Mutating a minibinder against a Fibrobacter hemagglutinin

The target is a hemagglutinin from Fibrobacter, or possibly one domain of it: MKIHALNYRTLRNEEFLGLHKYFVEQTASITSEEIRKSIEAYRTSVTEYANLIEVSVDESAARAVSRLDSERNAAYSSCRNFAKSLKSLADSGVVATGERLRKIFAENADPTRLNQDQSTGTFTNLINTLKEIGDDKLSACGFKPWLENLESKHNEYLTAVQNRNKEIASKVADANKVYRERCLEGFGIVTTLAIGKATLDKDEGCIQFINAVNSHIDQKKVHLKLRKGKGKNTTESPETTVVEFPTETKEEENAA

The starting design is a 63-residue minibinder: MEAVREFLEERPYVSKEEREFFLDFVEGMAERNRLSDDDIQILLDIFDEQYGFYAWRRRLRRR

Backbone model:
């Protein structure tokens, strides 16, 4: 009497969680007092994994994105105010560039009134339009440092968003491994004790649990092959198609 | 119970928590039934077949 093999590493987060929720539900057939603590620990591990699936954003990374969005908006306002201030200069070499700057700001959407996703495209377009004026004209009117500051803040914002996204992905990946291992440990304990009880005492609840688990594993293996289309490798990789705990079942031993 | 504990301690890839759950199970079985030496050996064989494979082959090894 063994638990059939399944490669748990190939499961998506929701698939892994759904599978272990089903296994925990099947422990209801086990009335053995000797297994009760192990079932409770297993259920707890599955509940903790369910809670992890709801991703938390690191507060530090989120604050950096929010701060740099505000600084980018302030840099825009400074650029617009500088363009307004050029009206006070009576230098004919500056007047035409000043008028062009003010026209660009008047004719383009104010990105500070948009949400962060919408404003990013607007800032990119605005900065490119301002650059089309030409470096020599922008320097001559003194606008060049203001444009450089706006572009710097825009690029810092984009980098902060990328860093936040990388950190979220890394955090989920690292914690995911730990919580999945706890679920697999709990599963391994409960199934081992259930096999022991079924073997020594012919415990009908444990037998029913083992049969339900194995039936569901077999169905899942079929669904994984059909739903995912072609396998990534028709020769199974050791970790991809058949294997995981408790994999020493007859079908998968031959594949290794 | 000492024999069961020694059996489990000889397997470095079995966690402290896993050992305590198995020991608690054996103690609970012994409280409800007489466990012969043969019964204990059956449980140890089941553990080896099931858990040795878990820890050694499919479950990531502990550092």
């Amino acid at each position: 009497m063994k638990i059939h093999a399944l490669n748990y590493r190939t499961l998506r987060n929701e698939e892994f969680l759904g599978l272990h929720k089903y296994f925990v539900e099947q422990t209801a057939s086990i009335t053995s007092e000797e297994i009760r603590k192990s079932i409770e620990a297993y259920r707890t591990s599955v509940t903790e994994y369910a809670n992890l699936i709801e991703v938390s954003v690191d507060e530090s990374a989120a604050r950096a994105v929010s701060r740099l969005d505000s600084e980018r908006n302030a840099a825009y306002s400074s650029c617009r105010n500088f363009a307004k201030s050029l009206k006070s200069l009576a230098d004919s070499g500056v007047v035409a560039t000043g008028e062009r700057l003010r026209k660009i700001f008047a004719e383009n959407a104010d990105p500070t009134r948009l949400n962060q996703d919408q404003s990013t495209g607007t800032f990119t377009n605005l900065i490119n339009t301002l650059k089309e004026i030409g470096d020599d004209k922008l320097s001559a009117c003194g606008f060049k440092p203001w444009l450089e500051n706006l572009e710097s803040k825009h690029n810092e914002y984009l980098t902060a968003v990328q860093n936040r996204n990388k950190e979220i992905a890394s955090k989920v990946a690292d914690a995911n491994k730990v919580y999945r291992e706890r679920c697999l440990e709990g599963f391994g304990i409960v199934t081992t004790l259930a096999i022991g009880k079924a073997t020594l005492d012919k415990d009908e609840g444990c037998i029913q649990f083992i049969n339900a688990v194995n039936s569901h594993i077999d169905q899942k293996k079929v669904h994984l092959k059909l739903r995912k289309g072609k396998g990534k490798n028709t020769t199974e990789s050791p970790e991809t198609t058949v294997v995981e705990f408790p994999t020493e079942t007859k079908e998968e031993e031959n594949a290794a | 119970m000492e024999a069961v504990r020694e059996f489990l301690e000889e397997r470095p890839y079995v966690s402290k928590e896993e050992r305590e759950f198995f020991l608690d199970f054996v103690e609970g079985m012994a409280e409800r039934n007489r466990l012969s030496d043969d019964d204990i050996q059956i449980l140890l064989d089941i553990f080896d077949e099931q858990y040795g494979f878990y820890a050694w082959r499919r479950r990531l090894r502990r550092r």

The site lies mainly on two helical stretches of the target. One carries Glu33, Glu34 and Lys37. The other runs from Glu181 to Asp201, with a largely nonpolar middle that includes Ile189, Leu193 and Ile195. The binder lays its second and third helices across them.

Every structure here is computed, and every verdict on binding comes from a prediction, not a measurement. Each round mutates the working design, meaning the best one so far.

Round 1. What does Asn33Arg do in the loop between the binder's second and third helices?

Result: Predicted affinity increases. The asparagine only grazes target Asp201, whereas arginine forms a salt bridge with it and a hydrogen bond to the backbone of target Leu200. The longer, positive side chain probably suits this acidic spot, although the binder also shifts and its Glu49 stops packing against target Lys2. Arg33 is kept.

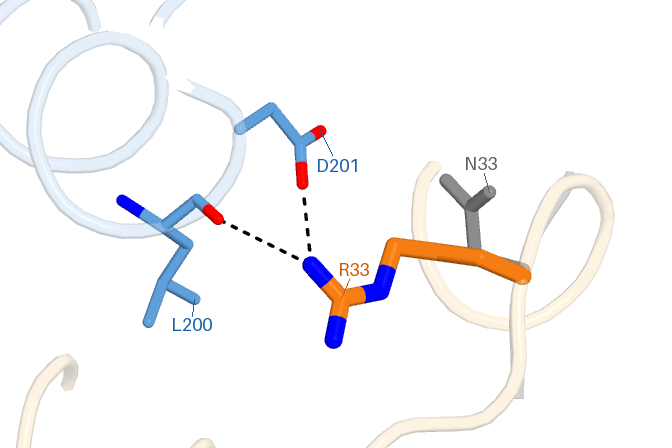
Asn33Arg beside target Leu200 and Asp201, with the old side chain gray, the new one orange and target residues blue. Throughout, dashed lines are the polar contacts of just the one model drawn; a bond that most other predictions lack is treated as absent in the text.

Round 2. How does Phe21Leu/Gly28Met, in the second helix, fare?

Result: The design is predicted to bind better. Leu21 keeps the ring's contacts with target Lys37, Ser38 and Ile189 but loses Ala41. Met28 lies against target Glu33 and Glu34, where glycine offered almost nothing. That added surface may help, but contacts elsewhere change too, and neither mutation is tested alone. Both join the working design.

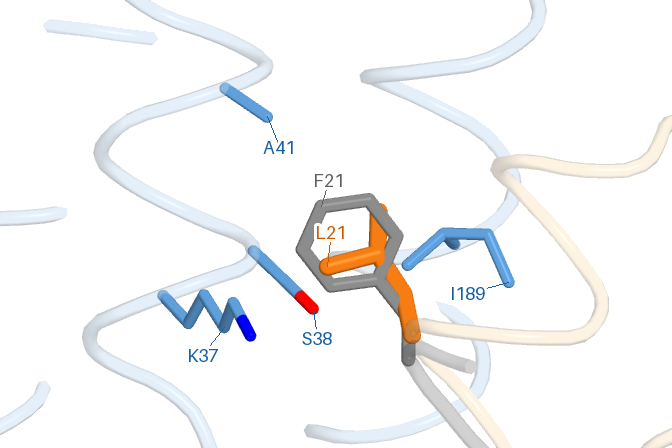
Phe21Leu with target Lys37, Ser38, Ala41 and Ile189.

Round 3. What happens with Arg32Lys/Trp56Gln?

Result: Predicted affinity is about the same. In the second helix, Arg32 rests against target Glu33, while lysine, in a shifted pose, forms a salt bridge with Glu34. In the third, Gln56 gives up the tryptophan's contact with target Pro246. The effects may be small or may cancel, and the pair is set aside.

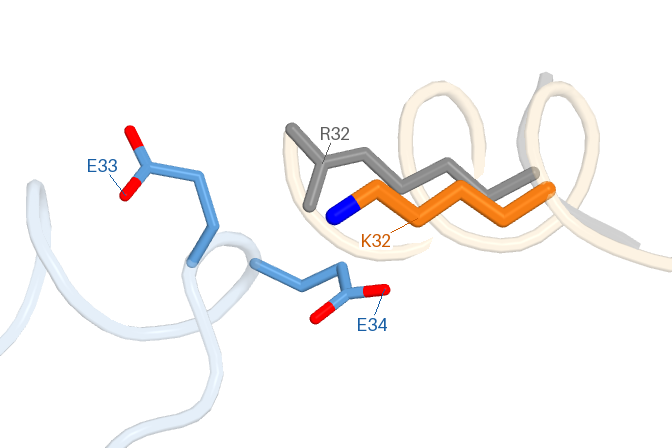
Arg32Lys with target Glu33 and Glu34.

Round 4. What comes of removing a hydroxyl from the third helix with Tyr54Phe?

Result: The mutation is expected to leave affinity largely unchanged. Tyrosine contacts target Leu184, and phenylalanine contacts Gly188, a helical turn away. Either ring finds a surface to lie on, suggesting that the hydroxyl adds little. Tyr54 stays.

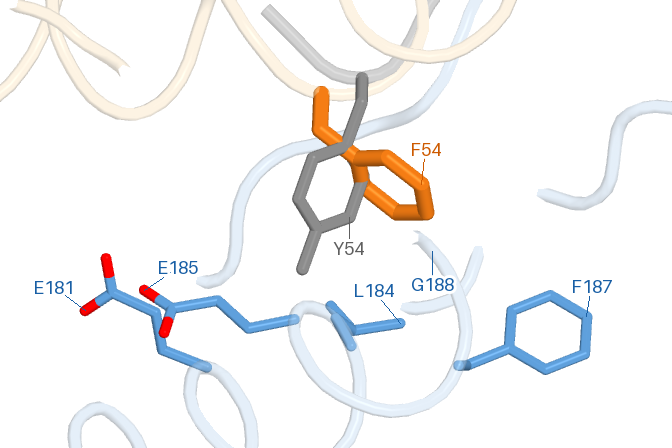
Tyr54Phe with target Glu181, Leu184, Glu185, Phe187 and Gly188.

Round 5. What about the combination Tyr54Phe/Arg57Lys?

Result: Predicted binding is comparable to that of the working design. The binder shifts, position 54 leaves target Leu184, position 57 leaves target Tyr8, and neither finds a lasting partner. Binder Arg61 also moves away from target Arg9, so relief of charge repulsion might offset the lost packing. Neither mutation is kept.

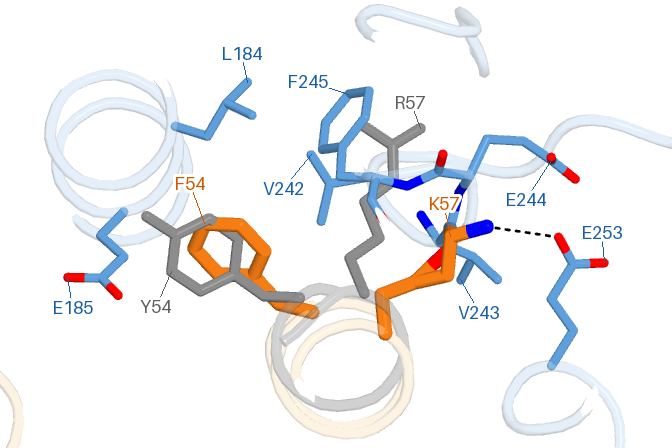
Tyr54Phe/Arg57Lys with target residues including Leu184, Glu185 and Phe245.

Round 6. How does the design respond to Met28Arg/Gln50Asn?

Result: There is no clear change in predicted affinity. Arg28 retains contact with target Glu34 but not Glu33. In the third helix, Gln50 hydrogen-bonds to target Thr191 and packs against Thr192 and Ile195. The shorter asparagine, in a shifted pose, hydrogen-bonds to both threonines, perhaps an even trade for the packing. The working design stands.

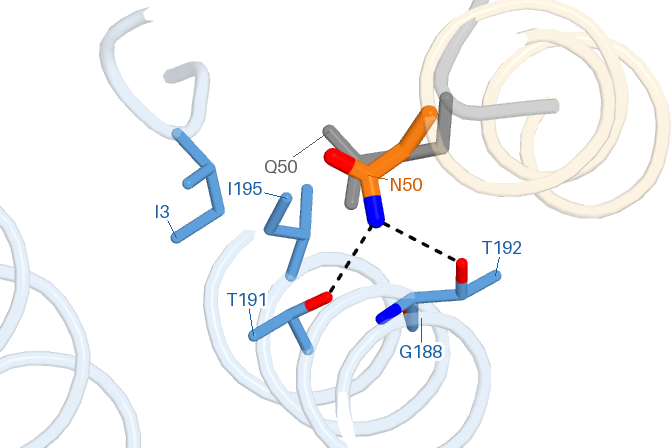
Gln50Asn with target Ile3, Gly188, Thr191, Thr192 and Ile195.

Round 7. What is the effect of Glu18Asn/Phe53Arg?

Result: The pair is expected to enhance affinity. Glu18, in the second helix, holds a negative charge close to target Glu185, while neutral asparagine only brushes Glu185 and Ile189. In the third helix, Phe53 has no consistent partner, but arginine hydrogen-bonds to the backbone of target Ile3. Binder Tyr51 also gains a backbone hydrogen bond with target Thr192. Less repulsion and new hydrogen bonds are both plausible causes, and the mutations are carried forward together.

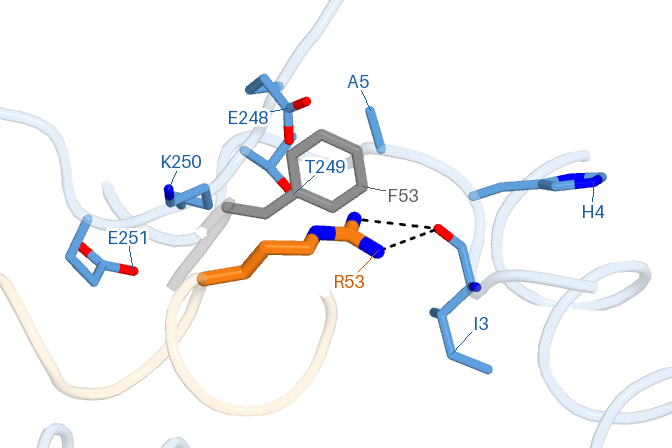
Phe53Arg with target Ile3 to Ala5 and Glu248 to Glu251.

Round 8. What does Leu60Val/Arg62Lys do near the binder's C-terminus?

Result: Predicted affinity holds roughly level. Neither position has a lasting contact with the target before or after, so these conservative swaps probably have little to act on. They are not adopted.

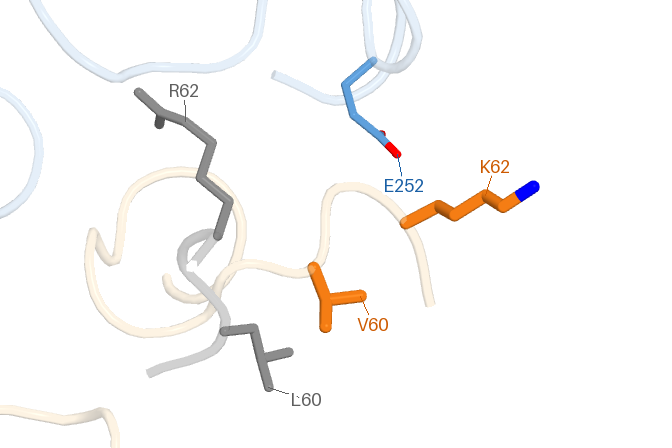
Leu60Val/Arg62Lys with target Glu252, the old binder overlaid on the new pose.

Round 9. How does Tyr54Phe/Trp56Ala compare with the working design?

Result: It is predicted to bind about as well. Position 54 now sits among target Tyr8, Leu184, Phe187 and Gly188 with either ring. Trp56 leans on target Lys250, whereas alanine touches Glu181 and makes a backbone hydrogen bond with Glu185. The bulky tryptophan appears replaceable, but the variant is not kept.

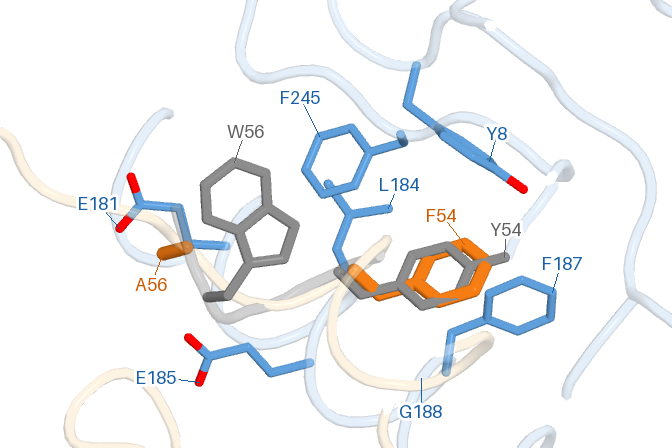
Tyr54Phe/Trp56Ala with target residues including Tyr8, Glu181, Leu184 and Glu185.

Round 10. What follows from Phe47Ile in the third helix?

Result: Predicted affinity decreases. The phenylalanine ring lies against target Thr192, which isoleucine scarcely reaches. The binder resettles, its Phe22 picking up target Ile189 and Thr192 while its Leu21 loses target Ser38. Both side chains are hydrophobic, so the ring's reach and flat shape are probably what matter. Phe47 stays.

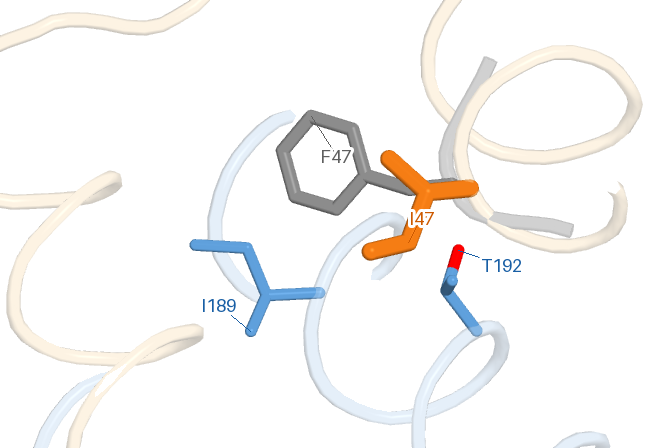
Phe47Ile with target Ile189 and Thr192.

Round 11. Where does Tyr54Phe/Arg62Leu leave the design?

Result: Expected affinity is much as before. Phe54 keeps the tyrosine's contacts with target Tyr8, Leu184, Phe187 and Gly188, again suggesting a dispensable hydroxyl. Position 62 stays off the interface whether charged or nonpolar. Neither mutation is retained.

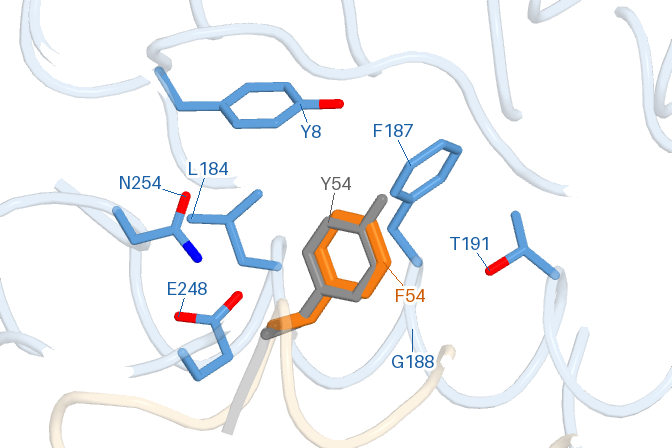
Tyr54Phe with target residues including Tyr8, Leu184, Phe187 and Gly188.

Round 12. What about Leu21Phe/Ile42Val, which restores the original residue at 21?

Result: The two designs are predicted to bind similarly. Phe21 regains target Ala41, while binder Asp24 loses its salt bridge with target Lys37. In the third helix, valine reaches target Leu200 just as isoleucine does. Position 21 seems to accept either hydrophobic residue, at least in this pairing. Leu21 and Ile42 remain.

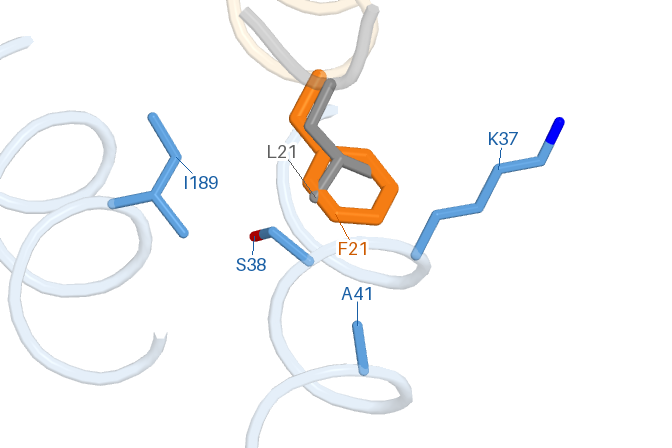
Leu21Phe with target Lys37, Ser38, Ala41 and Ile189.

Round 13. What does Arg32Lys do on its own?

Result: Predicted affinity is essentially unchanged. In the current working design, arginine packs against target Glu34 and forms a salt bridge with it, and lysine does the same. Either positive group appears to serve, and Arg32 is left in place.

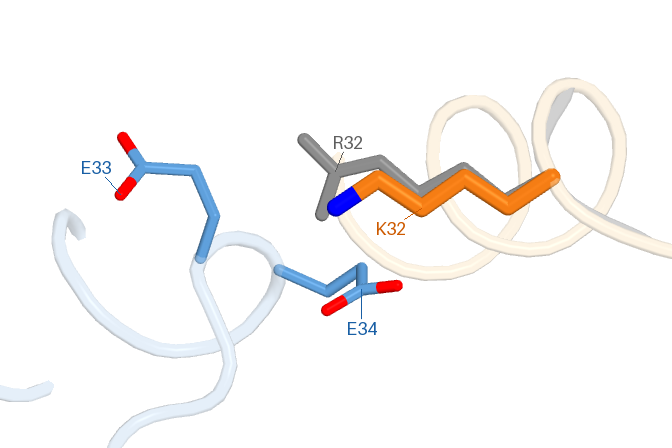
Arg32Lys beside target Glu33 and Glu34.

Round 14. How does Phe25Val, in the second helix, turn out?

Result: The design is predicted to bind worse. Phe25 spans both target helices, touching Glu34 and Ile35 on one and Leu193 and Lys197 on the other. Valine reaches only Glu34 and Leu193. The pose shifts, and binder Leu21, Met29 and Ile46 also lose packing, which suggests that the large ring helps seat the whole binder. Phe25 is retained.

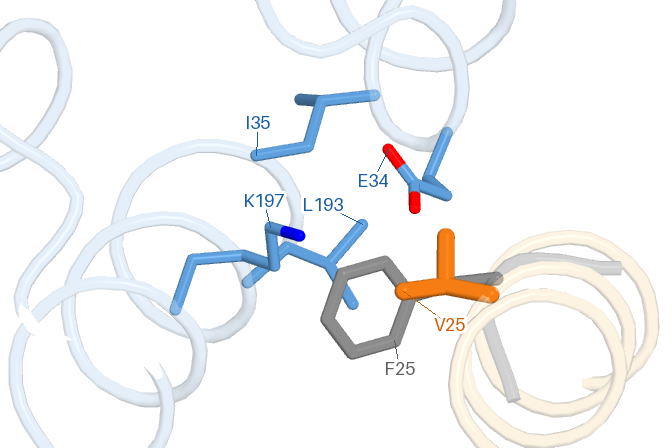
Phe25Val with target Glu34, Ile35, Leu193 and Lys197.

Round 15. What happens with Ile42Ser/Arg57Lys?

Result: Computed affinity stays about level. Serine hardly reaches target Leu200, where isoleucine packs, and Lys57 loses the arginine's packing and salt bridge with target Glu251. Binder Arg33 regains its hydrogen bond to the backbone of target Leu200, but the contacts do not clearly explain why the losses are tolerated. The pair is dropped.

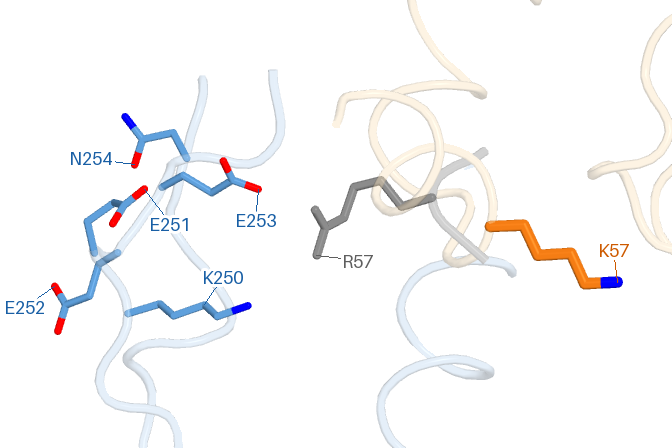
Arg57Lys with target Lys250 through Asn254.

Round 16. What is the effect of Asn18Leu/Leu60Glu?

Result: The pair is expected to reduce affinity. Leu18 packs against target Glu185 and Ile189, which asparagine only skims, and binder Tyr51 loses its backbone hydrogen bond with target Thr192. Position 60 has no stable target contact either way. Leucine may keep water from the charged Glu185, or Glu60 may add unfavorable charge, and the two cannot be separated here. Neither is kept.

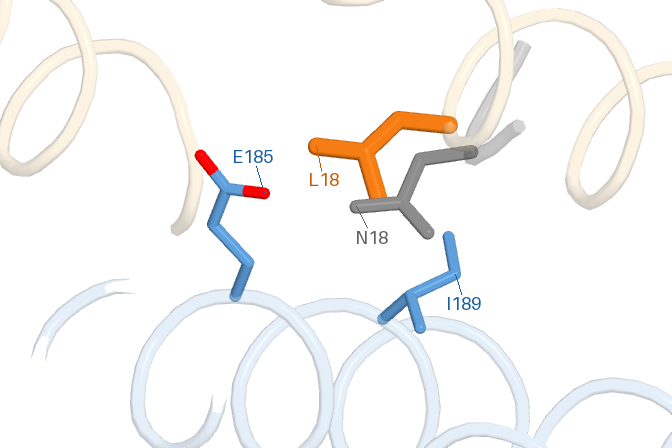
Asn18Leu with target Glu185 and Ile189.

The best design is the one from round 7, carrying Glu18Asn/Phe21Leu/Gly28Met/Asn33Arg/Phe53Arg. It is predicted to bind far better than the start, and its interface is modelled with confidence.

Its sequence is: MEAVREFLEERPYVSKENRELFLDFVEMMAERRRLSDDDIQILLDIFDEQYGRYAWRRRLRRR

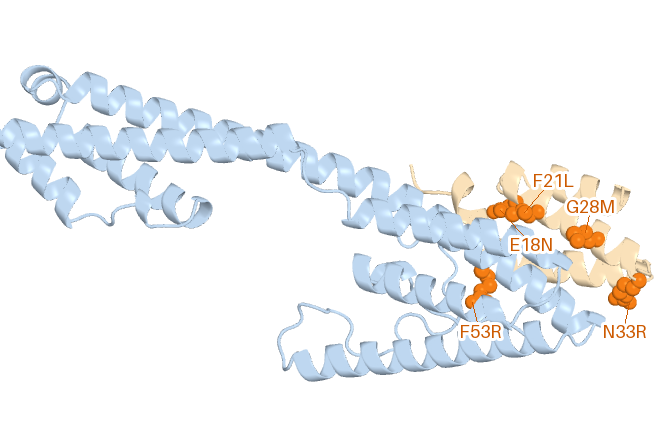
The final complex, with the target pale blue, the binder pale orange and side chains that differ from the start as orange spheres.

The predictions favor a binder with a hydrophobic center built on large rings: Phe25 bridging the target helices and Phe47 against target Thr192. Around them, binder Leu21, Phe22, Met29, Leu43, Ile46 and Tyr51 cover the target from Ile189 to Leu200. Position 54 accepts either tyrosine or phenylalanine beside target Leu184 and Gly188, while 42, 56, 57 and 62 tolerate the changes tried.

At the acidic edges, the predictions favor complementary charge. Binder Arg33, facing target Asp201, is the only gain traced to a single mutation, and either arginine or lysine at 32 pairs with target Glu34. With support only from paired mutations, they also favor a long side chain at 28, a neutral polar residue at 18 and an arginine at 53 that reaches the target backbone. The changes to avoid are shrinking the rings at 25 or 47 to branched aliphatic side chains and, less certainly, putting an acidic or bulky nonpolar residue at 18, next to target Glu185.